Scientist: The target is large ribosomal subunit protein uL22 from Bacillota: MATRSKEKAAARKANADKRPQAHAKYIRISPRKVKIVIDLIRGKSVDEAAAILQFTPKAASPVVLKVLNSAIANAVNNQELNRDNLYVAEVYANPGPTLKRYVARSRGSASPMLKRTSHISVVLDQK

The starting antibody Fv, with each chain numbered sequentially, is: VH: EVTLKESGPALVKPTQTLTLTCTFSGFSLRKDYLVLGWIRQPPGKALEWLANILNPEYIRYNPSLKNRLTISKDTSKNQVVLTMTNMDPVDTATYYCARFVQGYIVVWGQGTMVTVSS VL: DIQMTQSPSSLSASVGDRVTITCLASEDIDDFLAWYQQKPGKAPKLLIYAADTLQSGVPSRFSGSGSGTDYTLTISSLQPEDFATYYCQQHYSYPLTFGGGTKVEIK

Colleague: All structures and binding effects here are predicted from modelled interfaces, not measured.

Scientist: VL Y92 only grazes target P57 and K58. Does the VL Y92N mutant bind less well than our reference, the starting design?

Colleague: No, it is predicted to bind about as well, so the reference stays. Asparagine grazes the same pair, suggesting that the ring contributes little here.

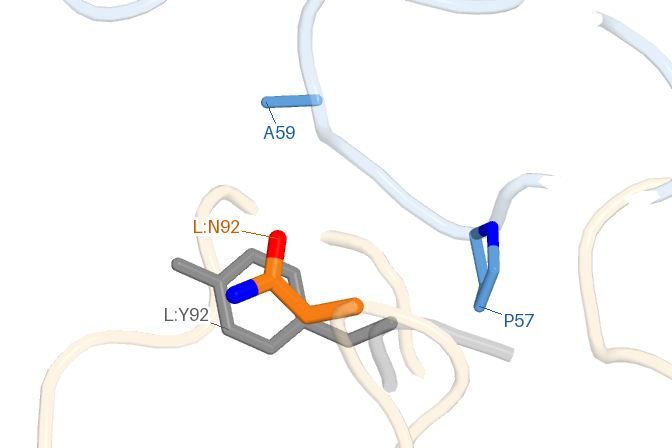
VL Y92N is shown with the old side chain in gray, the new one in orange, and target P57 and A59 in blue. Only one of the repeated predictions is pictured each time, with dashes for its possible hydrogen bonds; only those that persist from model to model count as bonds in the text.

Scientist: VL Y94 lies against target F55 and P57 and hydrogen-bonds to the F55 backbone. How does VL Y94F compare?

Colleague: It probably matches the reference, and tyrosine stays. Phenylalanine loses the hydrogen bond but keeps both ring contacts, so the hydroxyl seems dispensable.

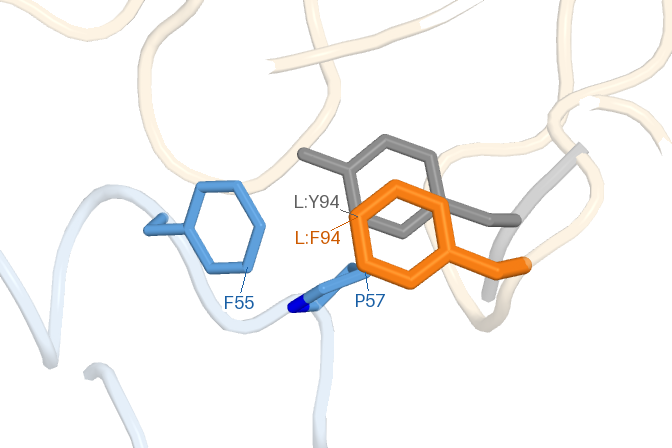
VL Y94F is shown with target F55 and P57.

Scientist: VH Y58, in CDR-H2, rests on target I52 and F55. What does VH Y58A do to recognition?

Colleague: Predicted recognition suffers, so the reference is unchanged. The mutant has no reliable modelled position, but alanine presumably cannot cover those two hydrophobic side chains as a ring does.

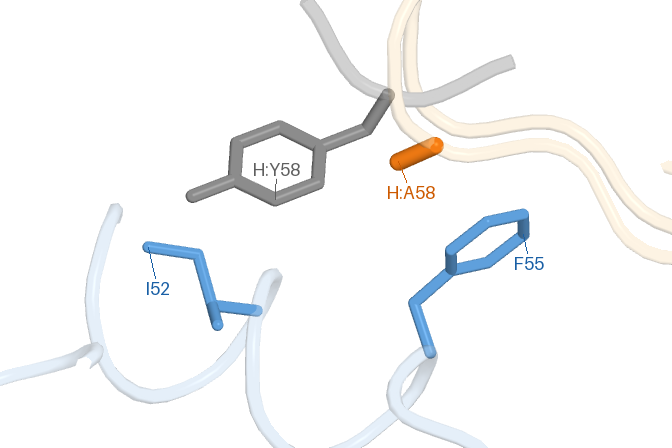
VH Y58A is shown with target I52 and F55.

Scientist: VH I53 just brushes target F55. How would you rate VH I53G?

Colleague: Very harmful, most likely, and we keep isoleucine. The mutant's placement is uncertain, and such a faint contact doesn't explain the loss. Glycine may loosen CDR-H2, which presents VH L54 and Y58 to the target.

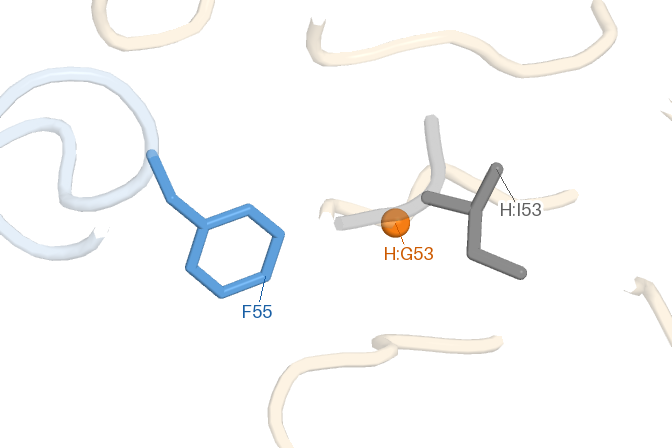
VH I53G is shown with target F55.

Scientist: VH G103, in CDR-H3, lightly touches target Q54 and P57. Does VH G103Y damage binding?

Colleague: It does; predicted binding suffers badly, so glycine stays. No dependable arrangement of the complex emerges. There may be too little room for a ring, or the loop may need a backbone shape that favors glycine.

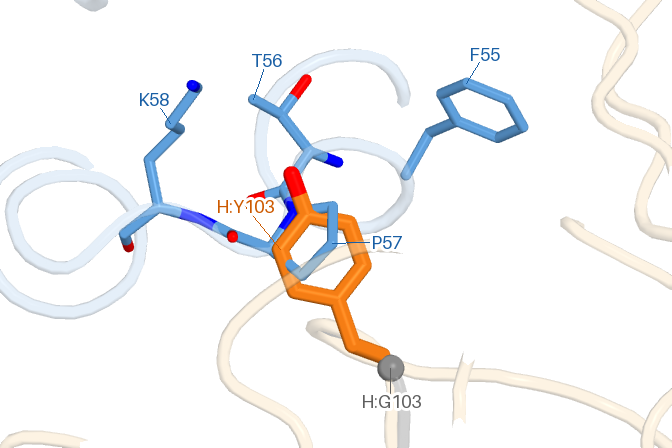
VH G103Y is laid onto the reference's pose, with target F55, T56, P57 and K58.

Scientist: VH Q102 sits against target Q54 and P62, with a backbone-to-backbone hydrogen bond to Q54. Does the VH Q102F mutant bind less well than the reference?

Colleague: No, it is predicted to bind far better, and it becomes the reference. Phenylalanine keeps those interactions and also reaches target L53, S61 and L65. Its ring probably fills a largely hydrophobic patch among these helical residues that the polar glutamine covers poorly.

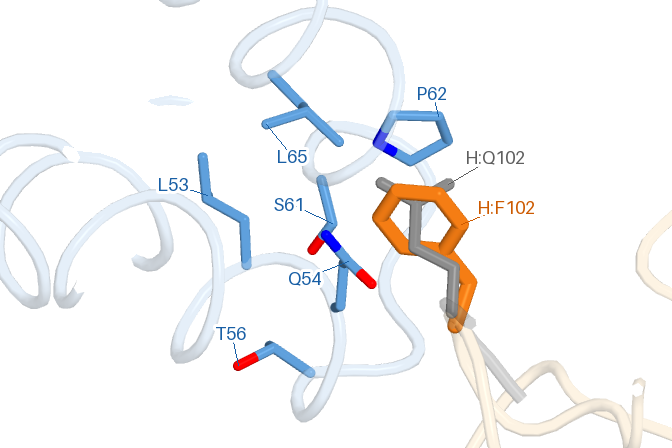
VH Q102F is shown with target L53, Q54, T56, S61, P62 and L65.

Scientist: With VH F102 covering that patch, how does VH F102S compare with the new reference?

Colleague: It probably underperforms by a wide margin, so phenylalanine stays. Serine keeps only the backbone hydrogen bond to target Q54. Elsewhere, VH Y33 gains a hydrogen bond to target D47, and VL D30 a salt bridge with target K33, but these apparently cannot replace the ring's packing.

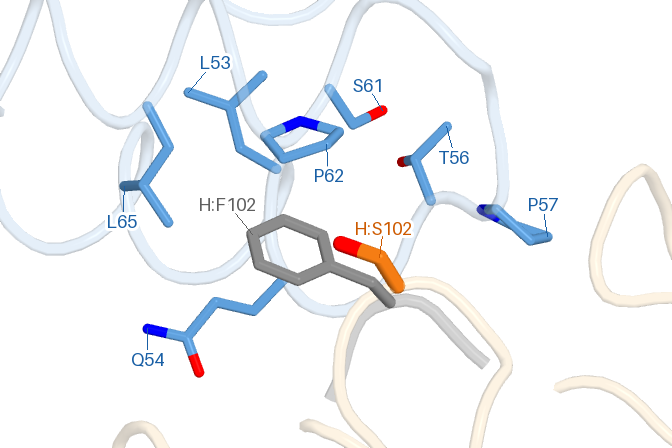
VH F102S is shown with target L53, Q54, S61, P62 and L65.

Scientist: VH L54 nestles against target A51, I52 and F55. Can you help me understand how VH L54F affects recognition?

Colleague: Recognition is expected to suffer, and we keep leucine. Phenylalanine still meets target A51 and I52, but trades F55 for E48. A charged glutamate is probably a poorer partner for a hydrophobic side chain than that aromatic ring is.

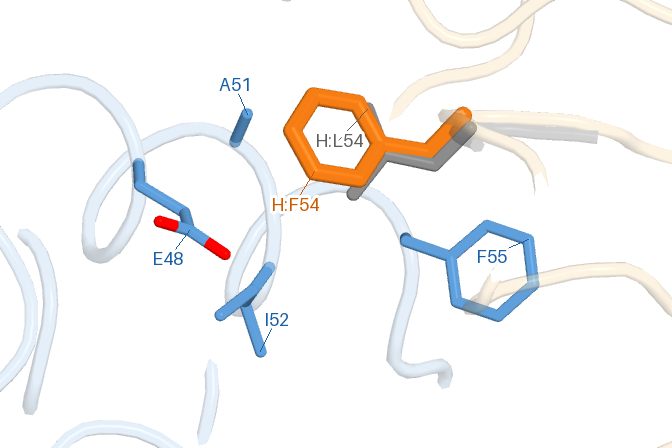
VH L54F is shown with target E48, A51, I52 and F55.

Scientist: Back at VH G103, with its faint contacts to target Q54 and P57, how do you rate VH G103S?

Colleague: Harmful, most likely, so the reference holds. Serine presses against target P57, yet closer contact brings no benefit. Together with the tyrosine result, this suggests that tight space or loop geometry disfavors even a small side chain.

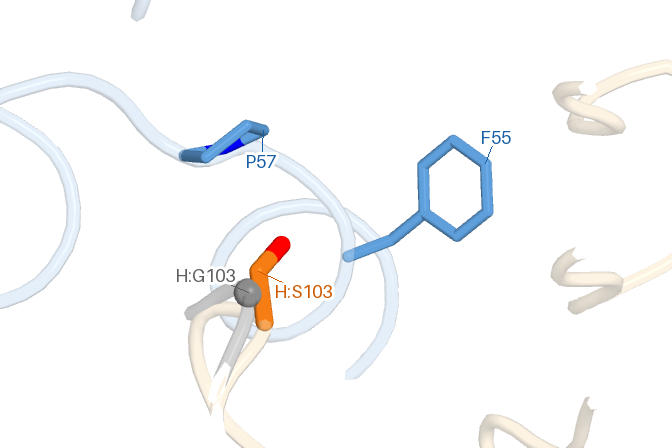
VH G103S is shown with target F55 and P57.

Scientist: VL F32, in CDR-L1, leans on target A59 and P62. Does VL F32L damage binding?

Colleague: It doesn't; predicted binding improves greatly, and this mutant, still carrying VH F102, becomes the reference. Leucine contacts target K58 and A59. Meanwhile VL D30 gains a salt bridge with target K33, and VL Y92 a backbone hydrogen bond to target K58. The smaller side chain may let VL settle better against the target loop. The same salt bridge appears with VH F102S, so it doesn't guarantee a gain by itself.

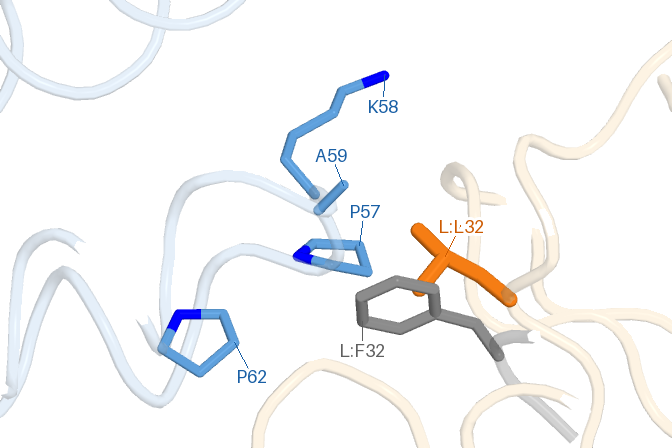
VL F32L is shown with target P57, K58, A59 and P62.

Scientist: VH I53 still only skims target F55. Does the VH I53T mutant bind less well than this reference?

Colleague: No, about as well in the predictions, and isoleucine stays. Threonine makes the same glancing contact. Unlike glycine, it shares isoleucine's branching close to the backbone, which may be enough to hold the loop's shape.

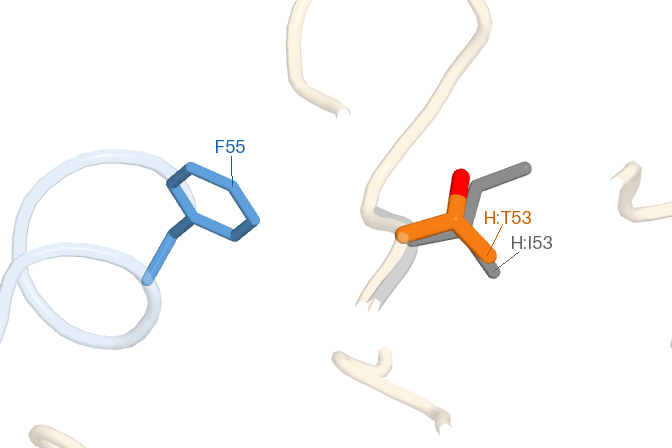
VH I53T is shown with target F55.

Scientist: VL S93 makes marginal contact with target P57 and K58. How does VL S93E measure up?

Colleague: It probably matches the reference, and the substitution isn't carried forward. Glutamate remains at the fringe of both residues. It forms no modelled salt bridge with the nearby lysine, which may be why its charge adds nothing.

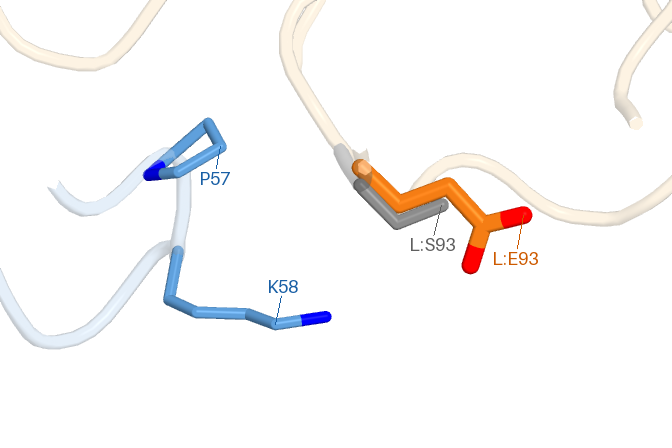
VL S93E is shown with target P57 and K58.

Scientist: VL D31 has no consistent contact with the target. I wonder how VL D31S affects recognition.

Colleague: Predicted recognition looks essentially the same, so aspartate stays. Serine finds no lasting partner either, and the position seems to matter little despite lying between two contacting residues.

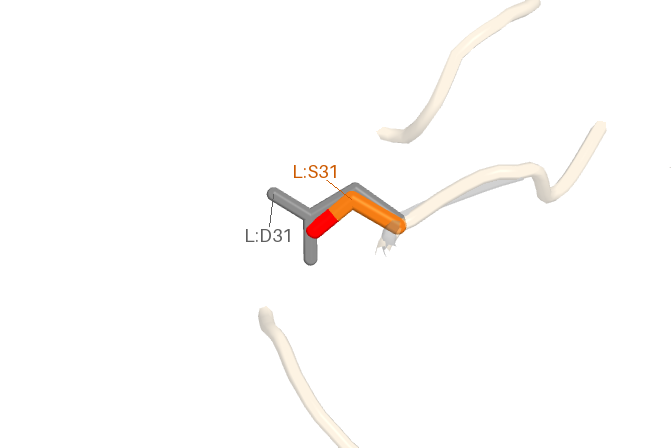
VL D31S is shown, with no target residue close enough to be drawn.

Scientist: VH R60 lies against target F55. How would you rate VH R60I?

Colleague: Neutral, most likely, and we keep arginine. Isoleucine meets the same ring, so the contact probably relies on the hydrocarbon surface both side chains offer more than on charge.

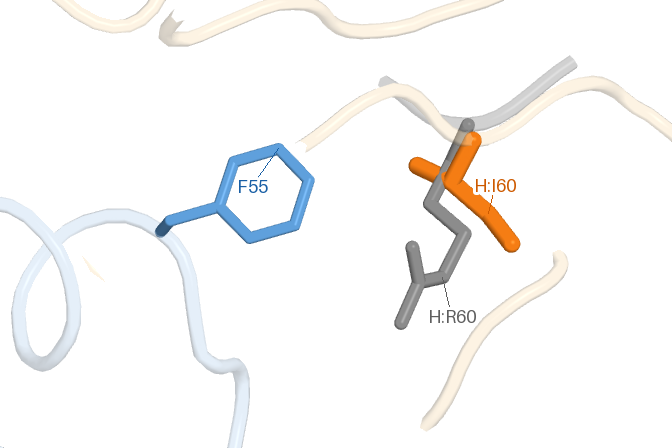
VH R60I is shown with target F55.

Scientist: Which design ranks best overall?

Colleague: The one carrying VH Q102F/VL F32L, which is predicted to bind far better than the starting design and has a confidently modelled interface: VH: EVTLKESGPALVKPTQTLTLTCTFSGFSLRKDYLVLGWIRQPPGKALEWLANILNPEYIRYNPSLKNRLTISKDTSKNQVVLTMTNMDPVDTATYYCARFVFGYIVVWGQGTMVTVSS VL: DIQMTQSPSSLSASVGDRVTITCLASEDIDDLLAWYQQKPGKAPKLLIYAADTLQSGVPSRFSGSGSGTDYTLTISSLQPEDFATYYCQQHYSYPLTFGGGTKVEIK

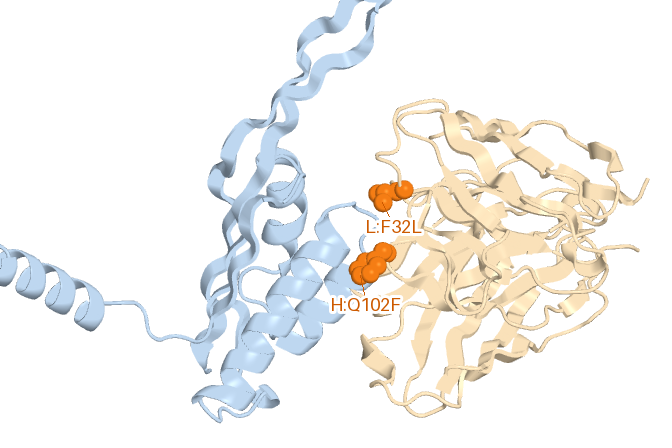
The whole final complex is shown with the target in pale blue, the binder in pale orange, and the side chains that differ from the start as orange spheres.

Scientist: So what does this target want from a binder?

Colleague: The predictions favor well-fitted hydrophobic contacts in two areas. One is the patch of target L53, Q54, S61, P62 and L65, where phenylalanine at VH 102 does far better than glutamine or serine. The other centers on target I52 and F55, and favors leucine at VH 54 and a large side chain such as tyrosine at VH 58. VH V35, a ring at VL 94, and arginine or isoleucine at VH 60 also surround target F55. Beside target K58 and A59, leucine suits VL 32 much better than phenylalanine.

Polar contacts accompany this packing, from VH R30 and Y33 to target D47 and from VL D30 to target K33, though no substitution tests them directly. The changes at VL 31, 92 and 93 make little predicted difference. The predictions favor keeping glycine at VH 103 and a branched residue at VH 53, and avoiding glycine at VH 53, very small side chains at VH 58 and 102, and phenylalanine at VH 54 and VL 32.